# Designing a minibinder against SecD

Target, the preprotein translocase subunit SecD from Pseudomonadota (possibly a single domain of it): MRAEQLLPDDQDRLDAGDTTIRKGTVGAFLINARVLTDPHASTDERARAEADVLDALPALRALGLFDVLDVRDRALRAWLDAH

Starting design, an 80-residue minibinder: SEERQMKKFLILKDFFSYYVETGTEYILLLLLPEDEVREIEEIVEKYDGDEAARLAAAVIVSKIEGISPEEVLEIVRKLQ

Computed backbone of the complex, before any changes:
Amino acid sequence: MRAEQLLPDDQDRLDAGDTTIRKGTVGAFLINARVLTDPHASTDERARAEADVLDALPALRALGLFDVLDVRDRALRAWLDAH
Amino acid sequence: SEERQMKKFLILKDFFSYYVETGTEYILLLLLPEDEVREIEEIVEKYDGDEAARLAAAVIVSKIEGISPEEVLEIVRKLQ
């Protein structure tokens, strides 16, 4: 899931340096994180979610999401920290 | 600073807007302790839409910053 697929860019956008943070950036991450923490997700679903999270990491970090919230899932947190 | 607190508020308001629109409880449990999830669910039951998202964000910023939710909302009003 990508931010623009979830919520179109029209309002509540934030600029942080060279990165534009979109309305759907957080929601798309949360949908992908659900896939990555779901033991029933297929290999293909997991691979797509991983790719989409990796593409969104610059925006997520520019947003500062992880400065105010902590990913409780230990495996997902470790995976995010490694990238 | 009040600018930093405003930025945290905006981040969390965007997060809670998604939750309010979709109602997906697993999202809150992924990022928040159960006591905070319960508090946010009470806000969503009592308030609607944008107001619920604003109040939820103010509550979480207040916990992070050690100020009251009312102080958070006053900062937001002042800087808008």

The site has a helical stretch carrying target Val26, Leu30, Ile31 and Arg34, and a second, largely hydrophobic stretch that runs from target Leu63 through Val68 into a loop bearing Leu69, Val71 and Arg72. The binder meets this surface mainly with helices 1 and 2.

All structures here are predicted, and every verdict on binding is computed from them rather than measured. Each round makes an edit to the template, meaning the best design so far, and is judged against it.

## The end of helix 2

Round 1 makes L31V in helix 2, and the predicted effect is negative. Binder Leu31 rests against target Leu69 and Val71, whereas the valine variant cannot be placed on the target with confidence. Valine is shorter and branches close to the backbone, so it may fail to reach this hydrophobic patch.

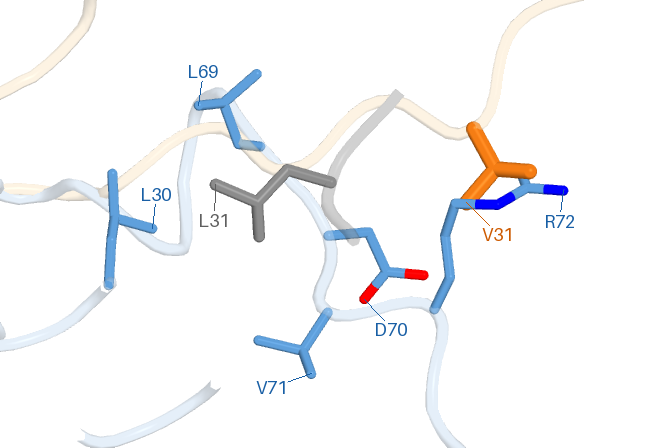
L31V laid onto the template's pose, with the old side chain gray, the new one orange, and target Leu30 and Leu69 to Arg72 blue. Each close-up shows one of several predicted models, with close polar atoms joined by dashes; the discussion ignores those that don't recur across predictions.

Round 2 tries L32V in the loop after helix 2, which comes out behind in the prediction. Binder Leu32 only grazes target Leu69 and Arg72, yet valine leaves the binding mode uncertain. Such light contacts do not explain the loss, though valine's branching might alter the loop's shape.

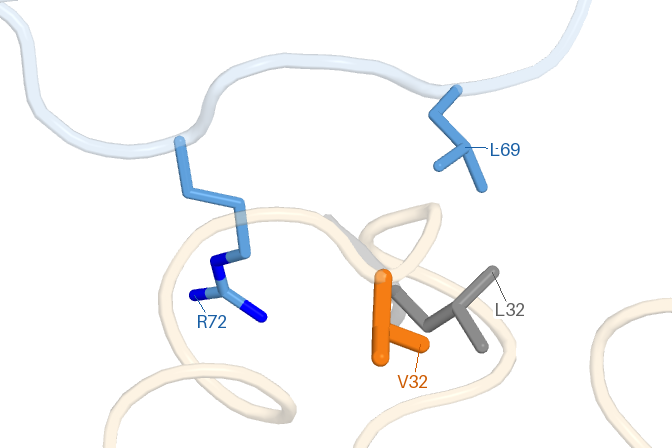
L32V beside target Leu69 and Arg72.

In round 3, L29R in helix 2 has a large positive predicted effect and enters the template. Neither side chain does more than brush target Arg72. Elsewhere, binder Ile11 gains target Val68, binder Asp14 forms a salt bridge with target Arg22, and binder Pro33 meets target Arg72, while binder Phe15 leaves target Val26. The benefit seems indirect, perhaps because a polar residue suits a position largely outside the interface.

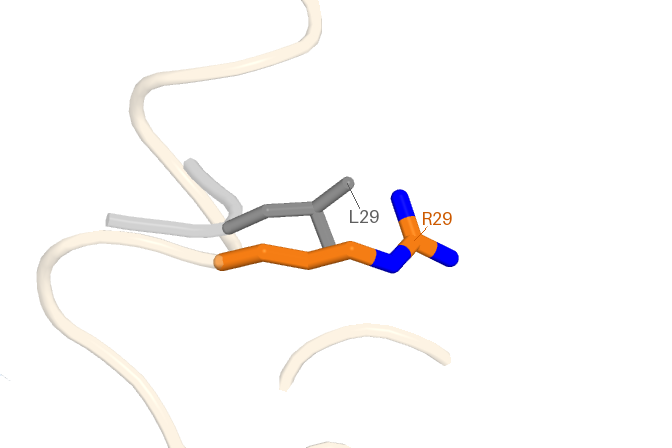
L29R, with no target residue near enough to draw.

## The faces of helices 1 and 2

Round 4 places Y26E early in helix 2, and it comes out behind in the prediction. Binder Tyr26 lies against target Arg34 and hydrogen-bonds to the backbone of target Leu30. Glutamate trades these for a salt bridge with Arg34, and the bridge from binder Asp14 to target Arg22 disappears. On this template, the new charge pair apparently does not repay what is lost.

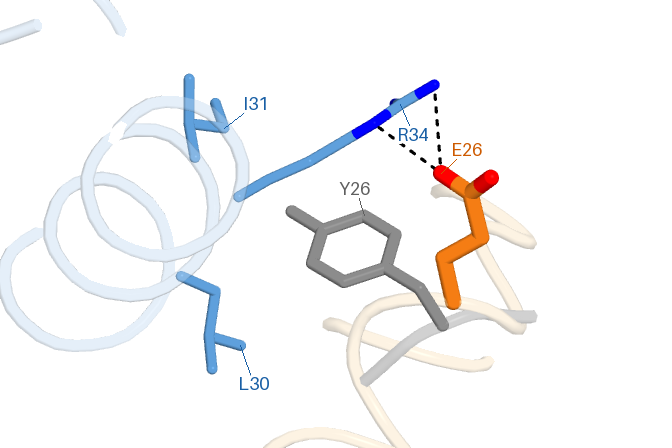
Y26E with target Leu30, Ile31 and Arg34.

For I11M in helix 1, round 5, the predicted effect is negative. Binder Ile11 covers target Gly64, Leu65 and Val68, and methionine lets go of Gly64. Binder Phe15 regains target Val26, but binder Asp14 loses its salt bridge. A slender, flexible side chain may fill this patch less snugly than isoleucine.

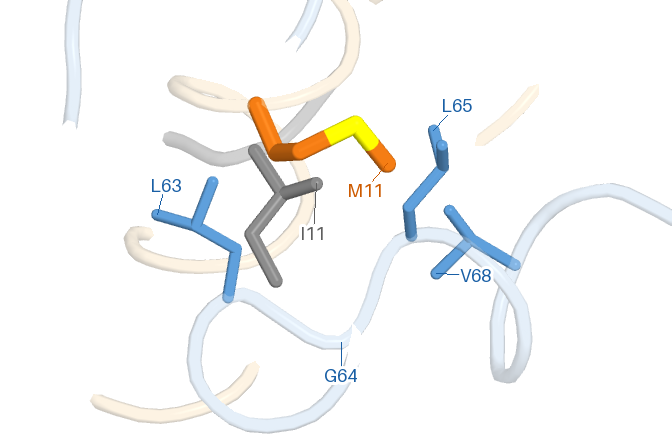
I11M among target Leu63, Gly64, Leu65 and Val68.

Round 6 tests I11P, which falls far behind in the prediction. Where isoleucine sits against target Gly64, Leu65 and Val68, the proline variant yields no reliable complex. Proline lacks the backbone hydrogen needed for helical hydrogen bonding, so it probably distorts helix 1 as well as removing hydrophobic bulk.

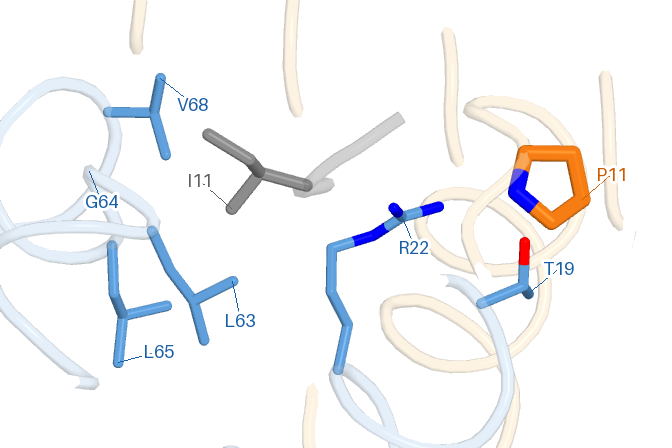
I11P laid onto the template's pose, near target Thr19, Arg22, Leu63 to Leu65 and Val68.

## Helix 2 and its flanking loops

Round 7 makes T24D in the loop before helix 2. It comes out far ahead in the prediction and becomes the template. Binder Thr24 has no consistent partner, while aspartate forms a salt bridge with target Arg34, a likely source of the gain.

Other contacts move too. Binder Asp14 exchanges target Arg22 for Val26, binder Tyr18 meets target Ile31, and the backbone of binder Leu32 hydrogen-bonds to target Arg72. Binder Ile27 and Pro33 release target Leu30 and Arg72, respectively.

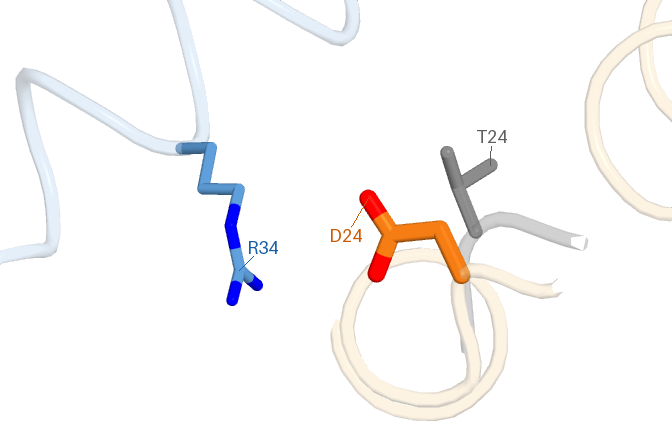
T24D next to target Arg34.

Round 8 applies Y26E to this template; the predicted effect is positive, and the edit is kept. Glutamate gives up tyrosine's hydrogen bond to target Thr37 but still lies along target Arg34. Binder Asp24 and Ile27 now pack against that arginine too, and Ile27 recovers target Leu30, while binder Tyr18 leaves target Gly27. The reversal from round 4 suggests that, once Asp24 supplies the salt bridge, replacing the bulky ring lets its neighbours close in.

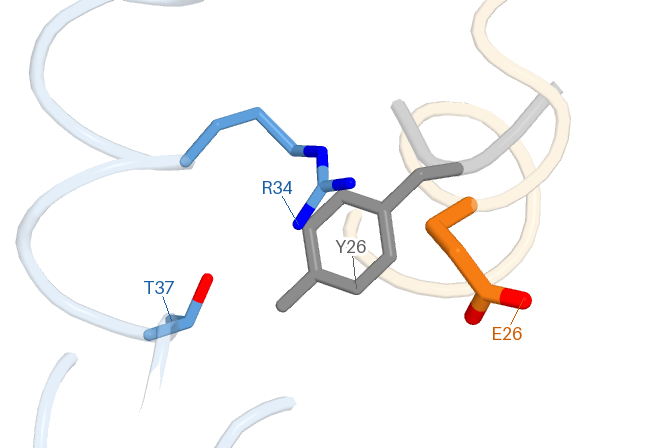
Y26E with target Arg34 and Thr37.

With the loop edit L32F, round 9 comes out behind in the prediction. Phenylalanine keeps leucine's contact with target Leu69, but the backbone hydrogen bond to target Arg72 goes, and binder Leu12 also loses Leu69. The ring may be too bulky for the loop to lie flush.

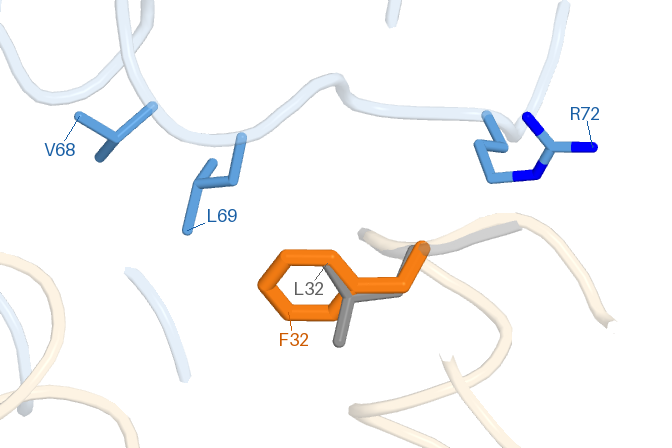
L32F near target Val68, Leu69 and Arg72.

Round 10 brings D24P, with a strongly negative predicted effect. Proline hardly reaches target Arg34, giving up both the packing and the salt bridge of aspartate. Helix 1 contacts reshuffle, and binder Leu32 loses its hydrogen bond to target Arg72. The missing charge is a plausible cause, possibly compounded by a stiffer loop.

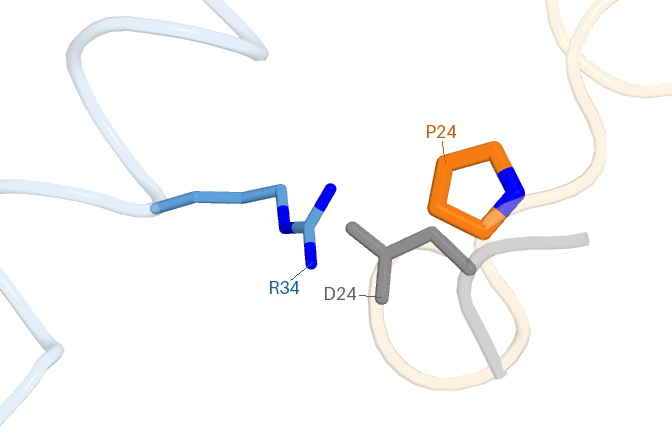
D24P next to target Arg34.

Round 11, L31Y, comes out level in the prediction, so the template keeps leucine. Tyrosine retains target Leu69 and Val71, adds target Phe29 and Leu30, and makes a main-chain hydrogen bond with target Asp70. Meanwhile, packing is lost between binder Asp24 and target Arg34, and between binder Leu30 and target Ala33. There seems to be room for a ring, with gains and losses roughly cancelling.

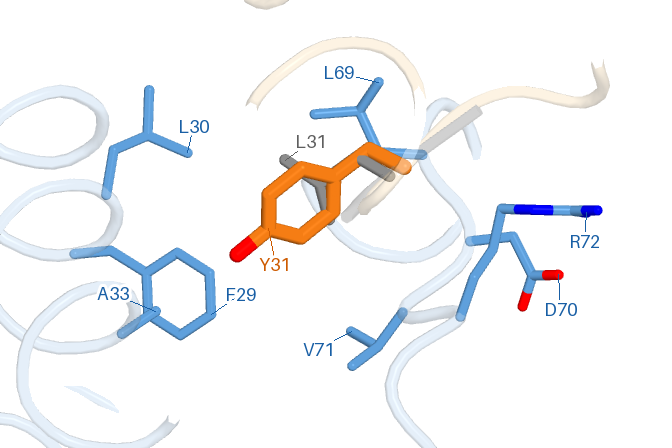
L31Y among target Phe29, Leu30, Ala33 and Leu69 to Arg72.

The predicted effect of R29S in round 12 is neutral, and binder Arg29 stays. Serine, like arginine, only skims target Arg72, while binder Leu10 picks up target Leu14. Since a small uncharged residue does as well, the gain in round 3 probably owes more to removing leucine than to adding a positive charge.

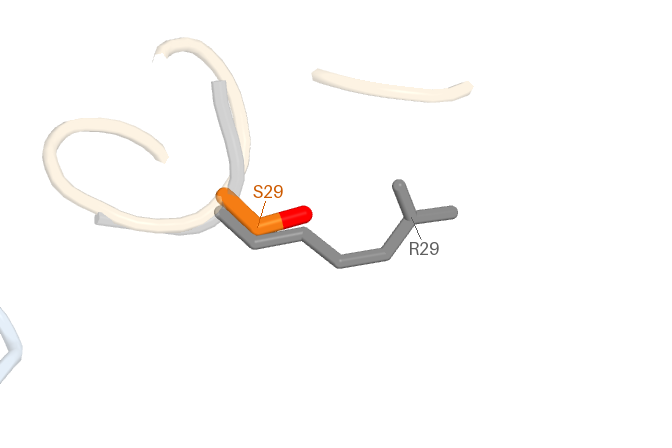
R29S, with no target residue within drawing range.

Round 13 makes E26S and lands far behind in the prediction. Binder Glu26 leans on target Arg34, which serine scarcely reaches. Binder Leu30 also loses target Ala33, although binder Tyr18 regains target Gly27. Glutamate's length, and perhaps its negative charge near the arginine, appear to matter here.

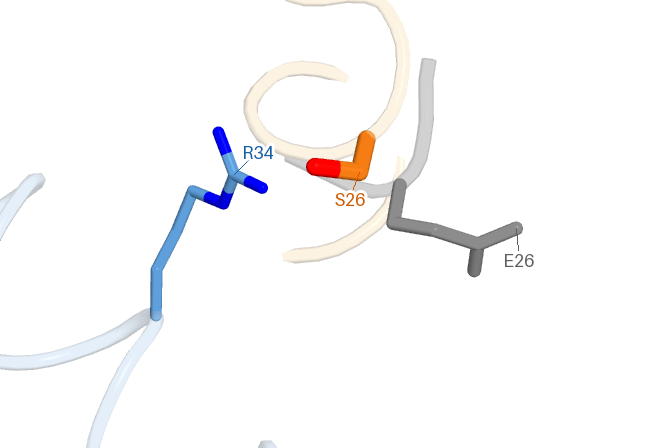
E26S beside target Arg34.

In round 14, D24W has a large negative predicted effect. Tryptophan spreads over target Leu30 and Arg34 but cannot form aspartate's salt bridge. Binder Glu26 and Ile27 both lose Arg34, and binder Leu30 loses target Ala33. Taken with threonine and proline, this suggests that position 24 needs a compact acidic group, for which bulk is no substitute.

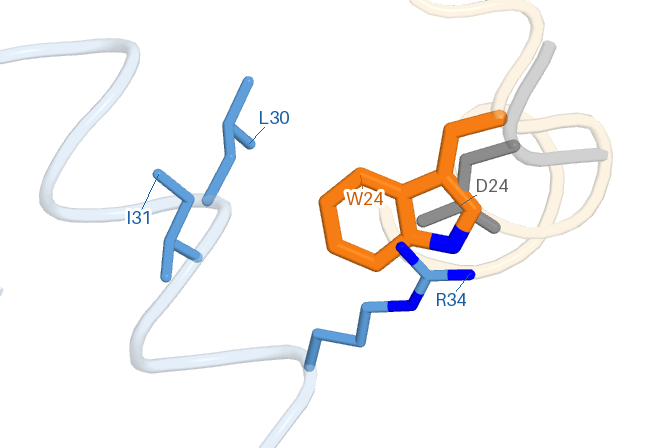
D24W with target Leu30, Ile31 and Arg34.

## Helix 1 and the last turn of helix 2

Round 15 puts K8L into helix 1, and the variant comes out far behind in the prediction. Lysine and leucine both contact target Val68, and the only loss is between binder Leu30 and target Ala33. That contact also vanishes harmlessly in round 11, so the contacts leave this result unexplained.

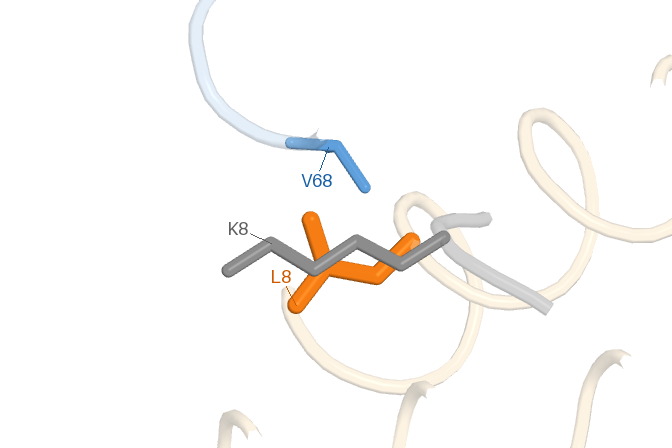
K8L against target Val68.

For L31P in round 16, the predicted effect is negative. Proline touches target Val68 in place of Leu69 and Val71, and the whole binder shifts. Binder Ile11 moves from target Val68 to Val26, binder Asp14 hydrogen-bonds to the backbone of target Gly24 and Thr25, and binder Asp24 stops packing against target Arg34. Like valine, proline seems too short for this position, and it may also bend the helix end.

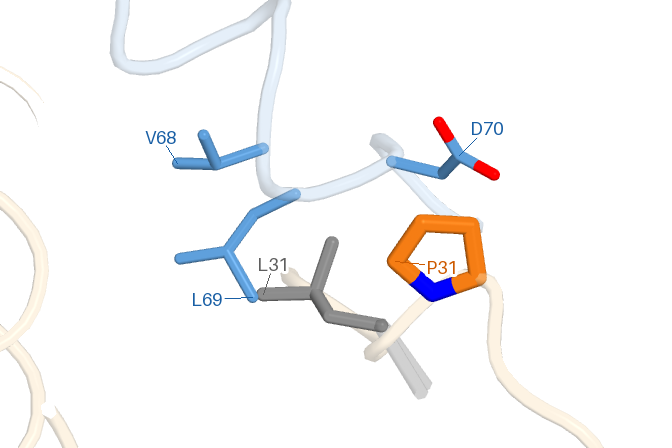
L31P with the old binder laid onto the new pose, near target Val68, Leu69 and Asp70.

Round 17 tries K7F in helix 1, which draws level in the prediction and is not kept. Binder Lys7 makes only glancing contact with target Ala62 and Leu63. Phenylalanine settles against target Arg22 and Leu63, and binder Leu30 gains target Asp73. Extra packing at this rim appears to add little.

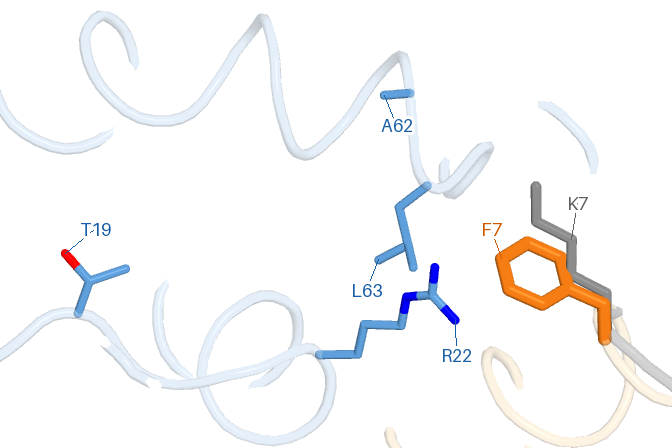
K7F with target Thr19, Arg22, Ala62 and Leu63.

Round 18 makes L30E in helix 2, and the predicted effect is strongly negative. Binder Leu30 rests on target Ala33 while its backbone hydrogen-bonds to that of target Arg72. Glutamate keeps this bond but leaves Ala33 for target Arg72 and Asp73, bonding to the latter's backbone. Its negative charge then sits close to that of Asp73, and repulsion may outweigh the new contacts.

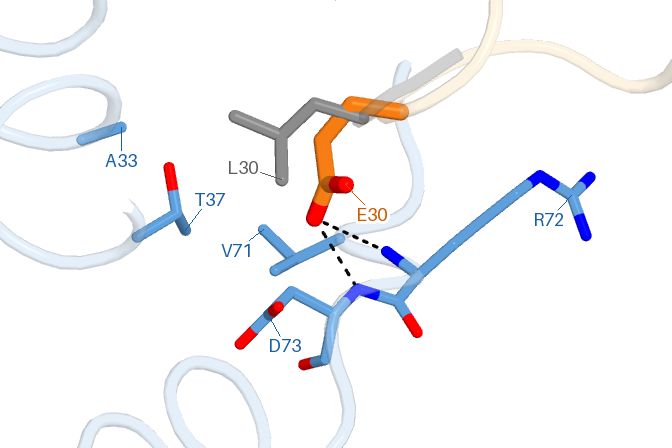
L30E among target Ala33, Thr37 and Val71 to Asp73.

Round 19, L30K, comes out far behind in the prediction. Lysine also keeps the backbone bond, but swaps target Ala33 for packing and a hydrogen bond at target Thr37, near the like-charged target Arg34. Binder Leu12, Tyr18 and Ile27 lose target Leu69, Ile31 and Arg34, respectively. Lying between an acidic and a basic target residue, position 30 seems to suit neither charge.

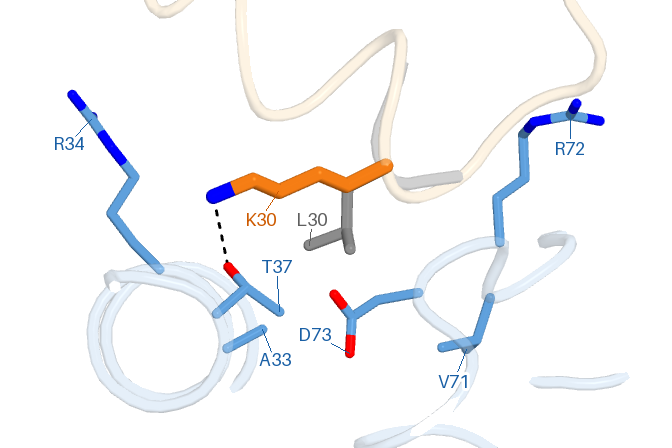
L30K among target Ala33, Arg34, Thr37 and Val71 to Asp73.

## The whole interface

The best design carries T24D/Y26E/L29R and comes out far ahead of the start in the prediction, with a confidently modelled interface.

Its sequence: SEERQMKKFLILKDFFSYYVETGDEEILRLLLPEDEVREIEEIVEKYDGDEAARLAAAVIVSKIEGISPEEVLEIVRKLQ

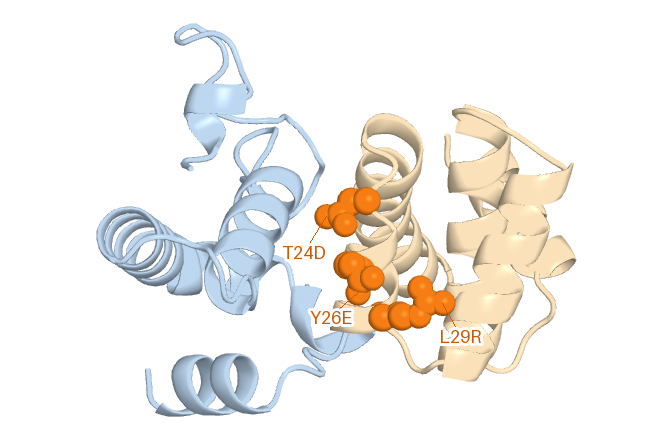
The final complex, with the target pale blue, the binder pale orange and the T24D/Y26E/L29R side chains as orange spheres.

The predictions favor a hydrophobic core, in which binder Ile11, Leu12, Phe15, Leu31, Leu32 and Ile64 cover the target from Leu63 to Val71, and binder Phe15, Tyr18 and Ile27 gather around target Leu30. Of the residues tried, isoleucine does best at binder position 11, leucine or tyrosine at 31, and leucine at 30 and 32, whose backbones hydrogen-bond to target Arg72.

Beside this core, they favor an acidic patch around target Arg34: aspartate at binder position 24 for the salt bridge and, with that in place, glutamate at 26. Binder position 29 does better polar than as leucine, position 8 prefers lysine to leucine, and position 7 accepts lysine or phenylalanine.

In the binder, the predictions argue against proline at 11, 24 or 31, methionine at 11, valine at 31 or 32, large rings at 24 or 32, serine at 26, and a charge of either sign at 30.